# Mutating a nanobody against stage V sporulation protein S

Target, bacterial stage V sporulation protein S: MDLIKVSATSRTSAVAGAIAGIFRERQSVNVQAIGASAVNQAVKALALARNYLAEDGYDVVGIPEFVDVEIDGNIRTAIRITVVQR

Starting nanobody, numbered sequentially: QVQLQESGGGLVQAGGSLRLSCATSTHLSNLLAVAWFRQAPGKEREFVAVLFISAGVTDYANSVKNRFTISRDNAKNTVYLQMNSLKPEDTAVYYCAAIRKGGYYDFDESNYNWGQGTQVTVSS

Predicted starting complex, target first:
Amino acid sequence: MDLIKVSATSRTSAVAGAIAGIFRERQSVNVQAIGASAVNQAVKALALARNYLAEDGYDVVGIPEFVDVEIDGNIRTAIRITVVQR
Amino acid sequence: QVQLQESGGGLVQAGGSLRLSCATSTHLSNLLAVAWFRQAPGKEREFVAVLFISAGVTDYANSVKNRFTISRDNAKNTVYLQMNSLKPEDTAVYYCAAIRKGGYYDFDESNYNWGQGTQVTVSS
């Protein structure tokens, strides 16, 4: 499954475009963020991507989970949002 | 590796128009996105516009919104930047960049495929 890593500085429109493009082809995508600011960007991007995908007839939802990831030798807790059609 | 070649730069008077081309070495359907950036002398490179190929979604920097339009020609594997109502502050080297389709995306610009750039000069 494709993974989009979102940072605090990610442009919401860029992340949303990637979600929509990947979803149209793969009907699933993961969006991952670490920290409050990055999670905020990821959620805003999903909200915008829902508008794009609704125009194509998709009704998508995001399912958030905690996941541990290794970054630079350290374990960090991320939010991973799985984007699927309901 | 995707190779990108910009063309169409040149000298134009303020208020004029110019169209840049970004020819890619691969079918556009192999790319997630193609973007334009620019760099003026002594300044950091800045985002201008992006087209997400499959989604058909576009976005623009506020400074160029409603003046610039990004578009594509799939048969020519080319993305365009139409620049209207040009201003002296639009003077820069314009670069195209591409994000290949893959399993992982972080939008780190150092990982994009970059062209060599084309000079745009807008005289007052």

All structures and changes in binding are computed predictions, unconfirmed by measurement.

## 1. F52V

In the nanobody's CDR2, F52 rests against target helix residues A14, G17 and A18. What does F52V do?

Prediction: Computed binding goes up, and this mutant becomes the baseline. V52 keeps target A14 and G17 but loses A18, while nanobody V50 and A55 gain helix contacts. The smaller side chain may let the loop settle differently.

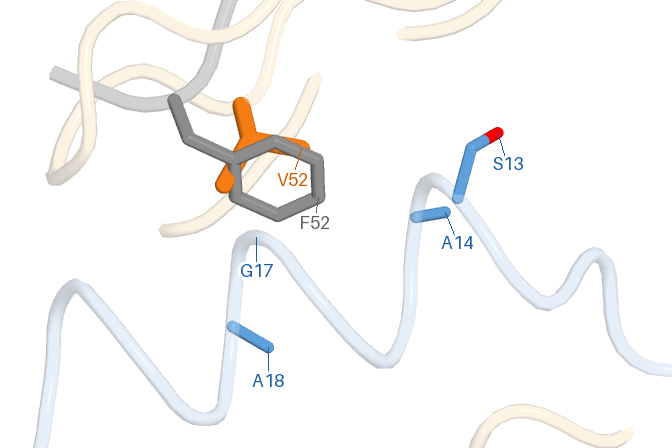
F52V, old side chain gray and new orange, with target A14, G17 and A18 in blue. Only one of the repeated predictions is pictured each time, with dashes for its possible hydrogen bonds; the discussion ignores those that don't recur across predictions.

## 2. F107M and D108G

In CDR3, F107 nestles among target I4, A14, V15 and A18, its backbone hydrogen-bonding to K5 and S10. Nanobody D108 touches target S7. How do F107M and D108G fare?

Prediction: The mutant scores far below the baseline. M107 loses target A18, and G108 only grazes the surface. Either loss of packing could be responsible.

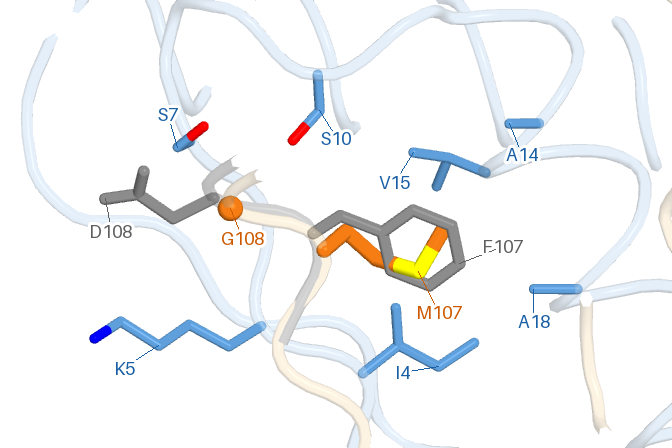
F107M and D108G with target I4, S7, A14, V15 and A18.

## 3. F107L

F107 spans the target's strand and helix. What happens with F107L alone?

Prediction: Computed binding drops sharply. L107 retains target A14 and V15 but loses I4, A18 and both backbone hydrogen bonds. Leucine probably lacks the ring's reach.

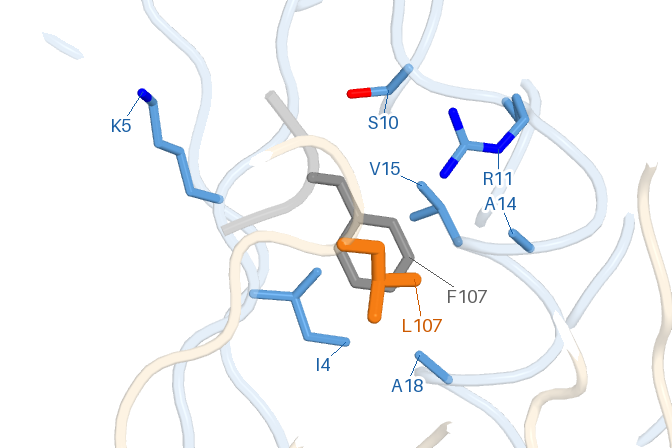
F107L with target I4, A14, V15 and A18.

## 4. F107Y

The F107 ring lies among nonpolar target side chains. What if F107Y adds a hydroxyl?

Prediction: This mutant comes out far behind. Y107 keeps the same packing partners but loses the backbone bond to target S10. The hydroxyl may be costly to fit into a snug, nonpolar site.

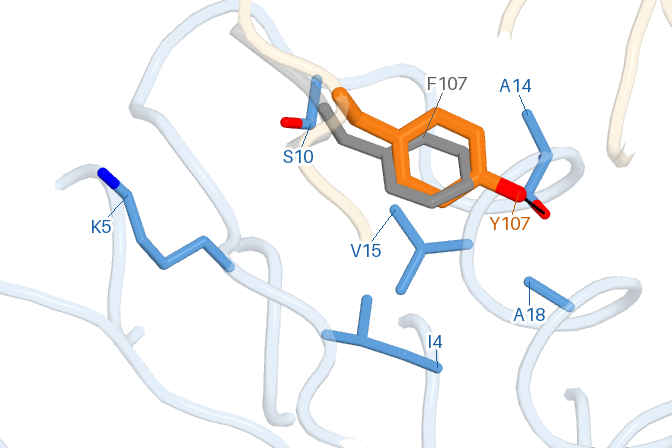
F107Y with target I4, S10, A14, V15 and A18.

## 5. A33L and V57I

A33 in CDR1 has no steady target contact, while V57 in CDR2 touches target G17 and Y52. What follows from A33L and V57I?

Prediction: The pair comes out ahead and becomes the baseline. L33 brushes target A14, I57 keeps only target Y52, and nanobody L32 gains target I22. Added nonpolar bulk may improve the fit, though neither mutation can be credited separately.

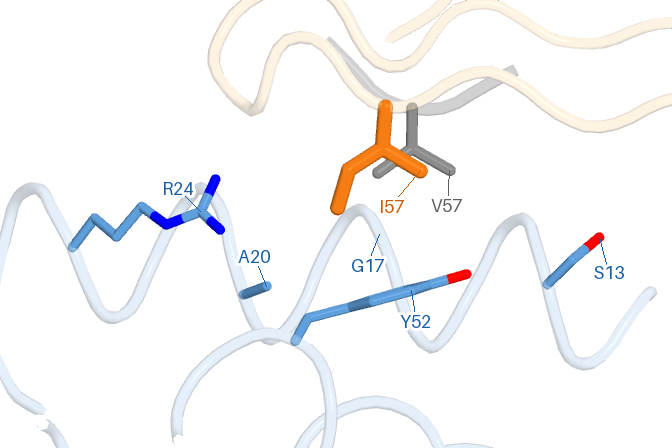
V57I with target G17 and Y52.

## 6. I57T

I57 leans on target Y52. Does the smaller, more polar I57T matter?

Prediction: Computed binding is essentially unchanged, and the baseline keeps I57. T57 skims target G17 and Y52, while nanobody A55 regains target G17. Close packing at position 57 seems dispensable.

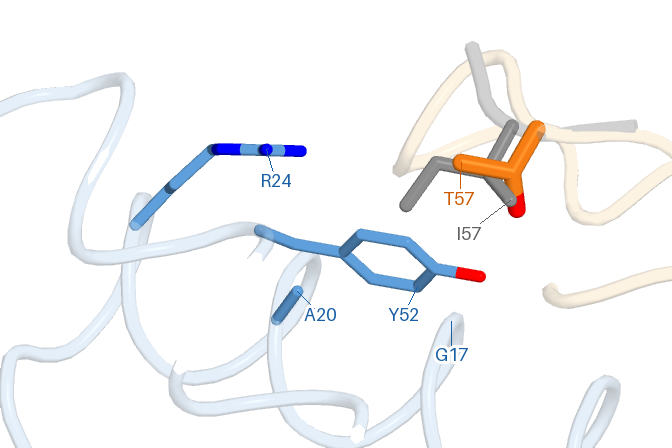
I57T with target G17 and Y52.

## 7. G103N and F107G

In CDR3, G103 pairs its backbone with target L3, and F107 sits between target I4 and the helix. What do G103N and F107G do?

Prediction: The mutant scores far below the baseline. Its position on the target is too uncertain to assign contacts. Removing the ring is a likely cause, given the single mutations at 107, but N103 may contribute.

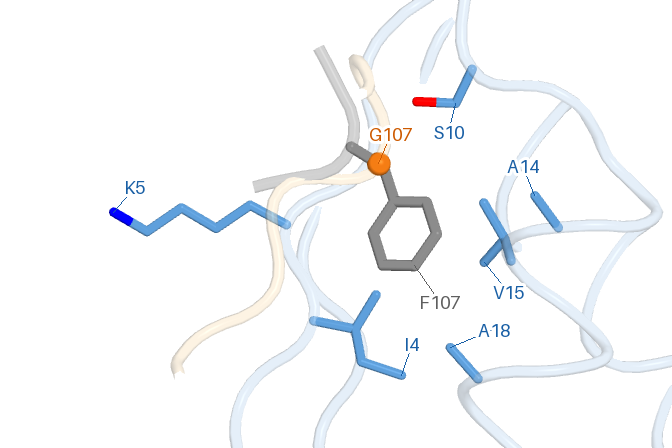
F107G with target I4, A14, V15 and A18.

## 8. V52F and G103D

V52 touches target G17, and G103 bonds to the backbone of target L3. How does the reversion V52F fare alongside G103D?

Prediction: Computed binding goes down steeply. F52 recovers target A14 and A18, but nanobody L32 loses target A18 and I22. D103 keeps its backbone bond while sitting near the acidic target D2. Both crowding and charge repulsion are plausible.

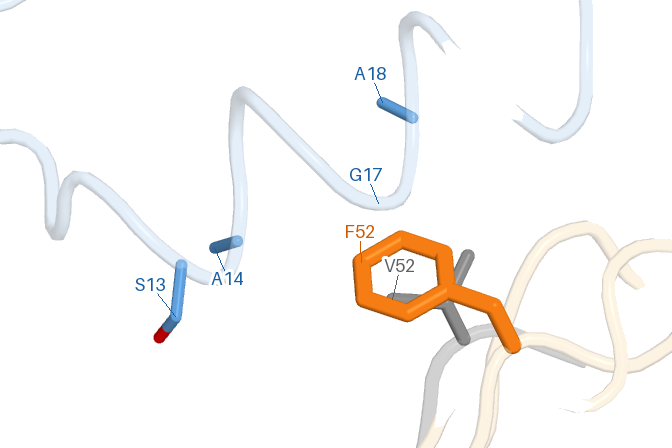
V52F with target A14, G17 and A18.

## 9. A55D and D59E

In CDR2, the A55 backbone hydrogen-bonds to target R24, and D59 bonds to target S13. What comes of A55D with D59E?

Prediction: The pair falls far behind. D55 forms a salt bridge with target R24 and bonds to G21, while E59 shifts its hydrogen bond from target S13 to Y52. These new contacts may not repay the cost of stripping water from charged groups.

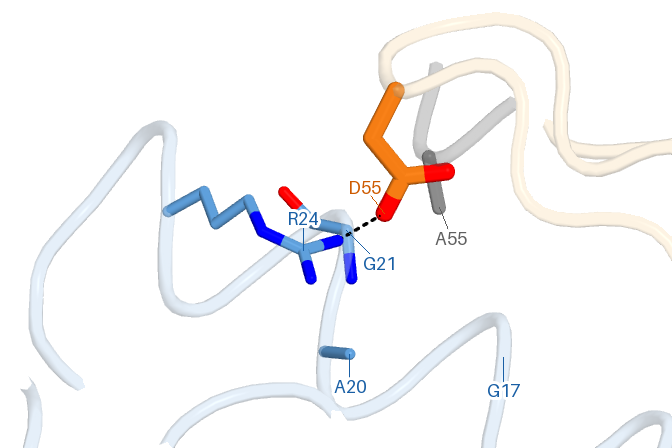
A55D with target G21 and R24.

## 10. K101A and F107I

K101 in CDR3 forms a salt bridge with target E25, and F107 reaches from target I4 to A18. What about K101A with F107I?

Prediction: Computed binding falls a long way. The salt bridge disappears, and I107 loses target A18 and S10, although nanobody D108 gains bonds to target S7 and T9. Losing the ring probably hurts, and the salt bridge's share is unclear.

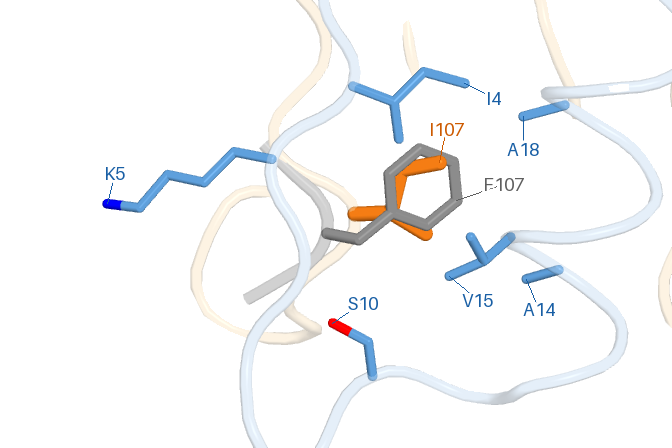
F107I with target I4, S10, A14, V15 and A18.

## 11. S54E and G103S

S54 in CDR2 lightly contacts target G21 and E25, while G103 pairs with target L3. Where do S54E and G103S land?

Prediction: They score below the baseline. E54 has no steady contact, and S103 keeps the backbone bond. Target E25 may repel the glutamate, or CDR3 may prefer glycine's flexibility.

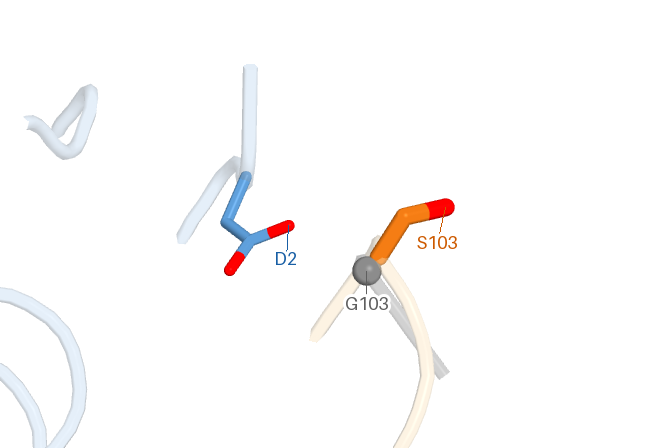
G103S with target D2.

## 12. I57T and D106Y

I57 contacts target Y52, and D106 in CDR3 just reaches target K5. What happens when I57T accompanies D106Y?

Prediction: The mutant comes out far behind. T57 still meets target Y52, and Y106 lies against target K5. Since I57T alone was neutral, D106Y is the likelier cause, perhaps by removing a negative charge near that lysine.

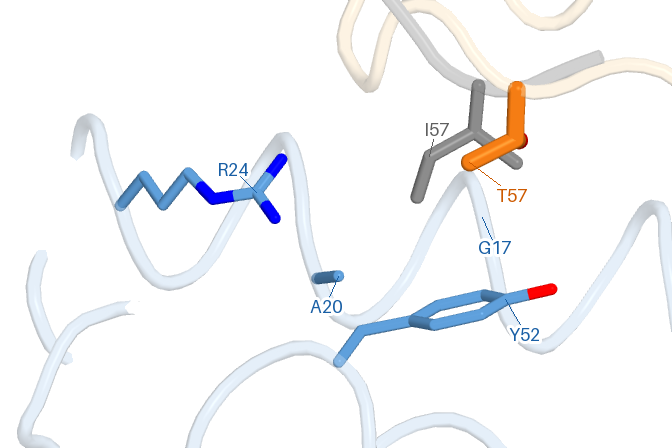
I57T with target G17 and Y52.

## 13. D59N and D106Q

D59 hydrogen-bonds to target S13, and D106 lies near target K5. What if D59N and D106Q replace both acids with amides?

Prediction: Computed binding goes far down. N59 touches target S13 without bonding, Q106 rests on target K5, and nanobody F107 loses both backbone bonds. Lost charge or lost hydrogen bonds could explain the drop.

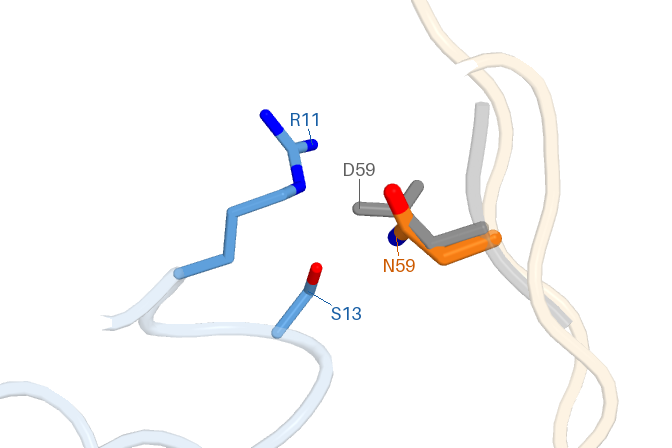
D59N with target R11 and S13.

## 14. D106W and D108F

D106 grazes target K5, and D108 contacts target S7. How do the aromatic mutations D106W and D108F compare?

Prediction: They score far below the baseline. W106 meets target K5, and F108 covers target K5, V6 and S7, but nanobody Y104 loses its contact with that lysine. The extra packing may not offset this loss and the missing charge at 106.

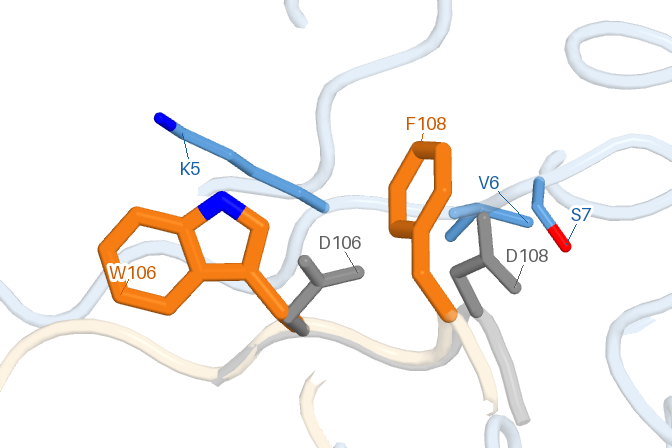
D106W and D108F with target K5, V6 and S7.

## 15. L32I and D108L

L32 in CDR1 sits against target A18 and I22, and D108 against target S7. What do L32I and D108L bring?

Prediction: Computed binding goes up, making this the baseline. Both positions keep their partners, and nanobody A55 gains target G17. Such similar contacts do not clearly explain the gain.

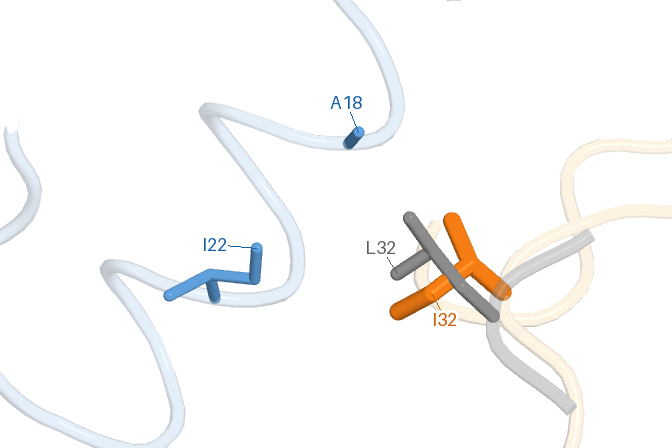
L32I with target A18 and I22.

## 16. I57V and D106Q

I57 touches target Y52, while D106 skims target K5 and S7. What is the effect of I57V with D106Q?

Prediction: The pair trails far behind the baseline. V57 keeps target Y52, and Q106 lies on target K5. The contacts reveal little, but losing the charge at 106 is again a plausible cause.

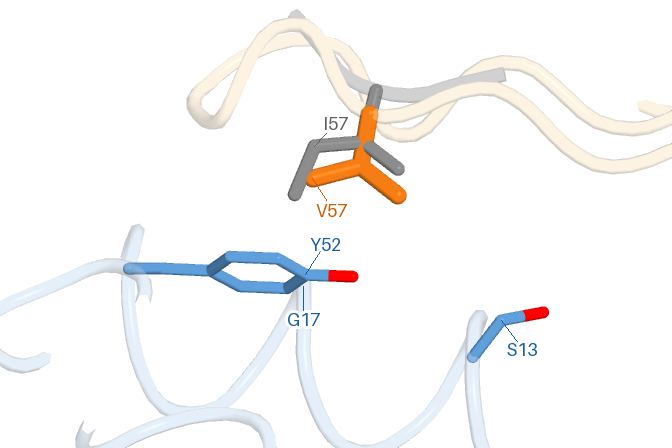
I57V with target S13, G17 and Y52.

## 17. G102Q and E109L

In CDR3, G102 brushes target D2, and E109 brushes target R11. What changes with G102Q and E109L?

Prediction: Computed binding declines sharply. Neither new residue holds a contact, and nanobody F107 loses its bond to target S10, although nanobody D59 gains a salt bridge with target R11. The original residues may help shape the loop.

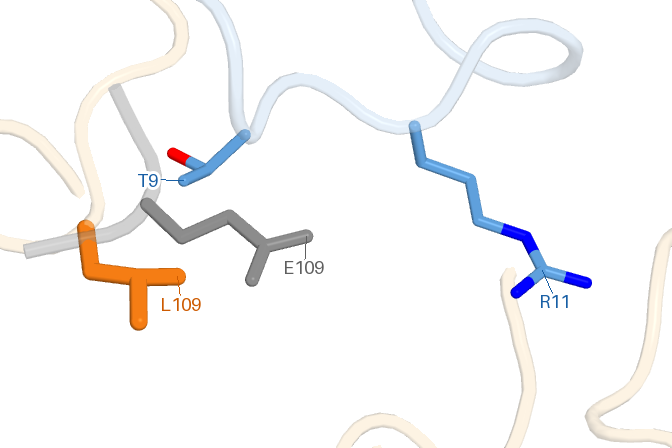
E109L with target T9 and R11.

## 18. D59S and G102K

D59 both packs against and bonds to target S13, while G102 sits at the edge of target D2. How do D59S and G102K perform?

Prediction: The mutant scores below the baseline. S59 keeps the hydrogen bond without the packing, and K102 finds no steady partner. Reduced contact or a stiffer loop may be responsible.

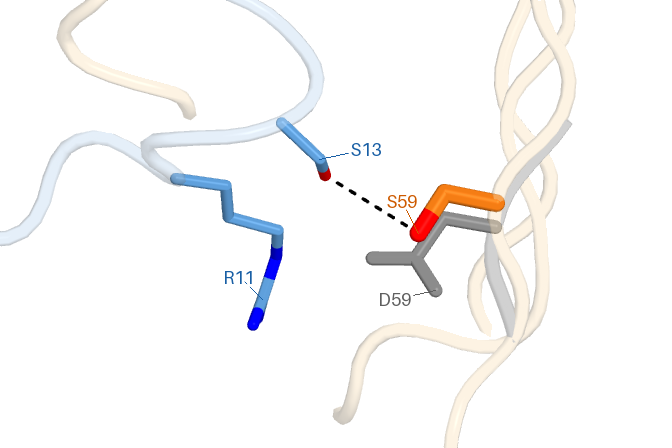
D59S with target R11 and S13.

## What the target wants from a binder

The best design carries L32I, A33L, F52V, V57I and D108L. Its predicted binding is far above the starting nanobody's, and its interface is modelled with confidence.

Final sequence: QVQLQESGGGLVQAGGSLRLSCATSTHLSNLILVAWFRQAPGKEREFVAVLVISAGITDYANSVKNRFTISRDNAKNTVYLQMNSLKPEDTAVYYCAAIRKGGYYDFLESNYNWGQGTQVTVSS

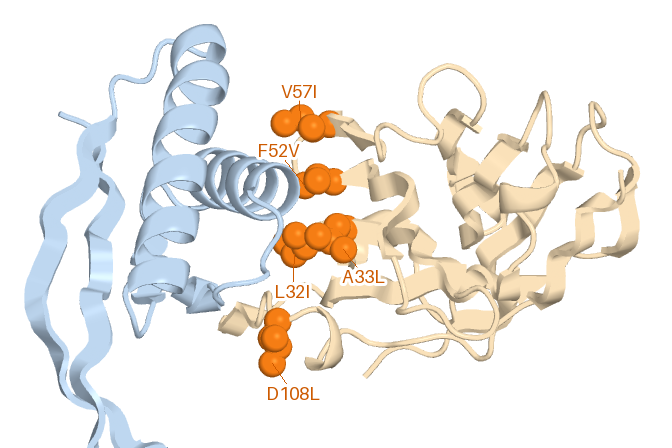
The final complex, target pale blue and nanobody pale orange, with mutated side chains as orange spheres.

The predictions favor a CDR3 that pairs with the target strand at L3 and K5, using the backbones of nanobody G103, Y105 and F107, with aromatic packing from Y104 and Y105. The clearest preference is phenylalanine at 107, between target I4 and the helix, where even leucine or tyrosine scores far lower.

Along the target helix, they favor a compact valine at nanobody position 52. Aliphatic residues at 32, 33, 57 and 108 also come out ahead, though only as paired mutations, and 57 tolerates threonine.

With less certainty, because the evidence comes from double mutants, they favor keeping nanobody D59 by target S13, D106 near target K5, and glycines at 102 and 103. They also lean against adding acids near target D2 or E25, or trading the aspartate at 106 for neutral bulk, even when it adds contact.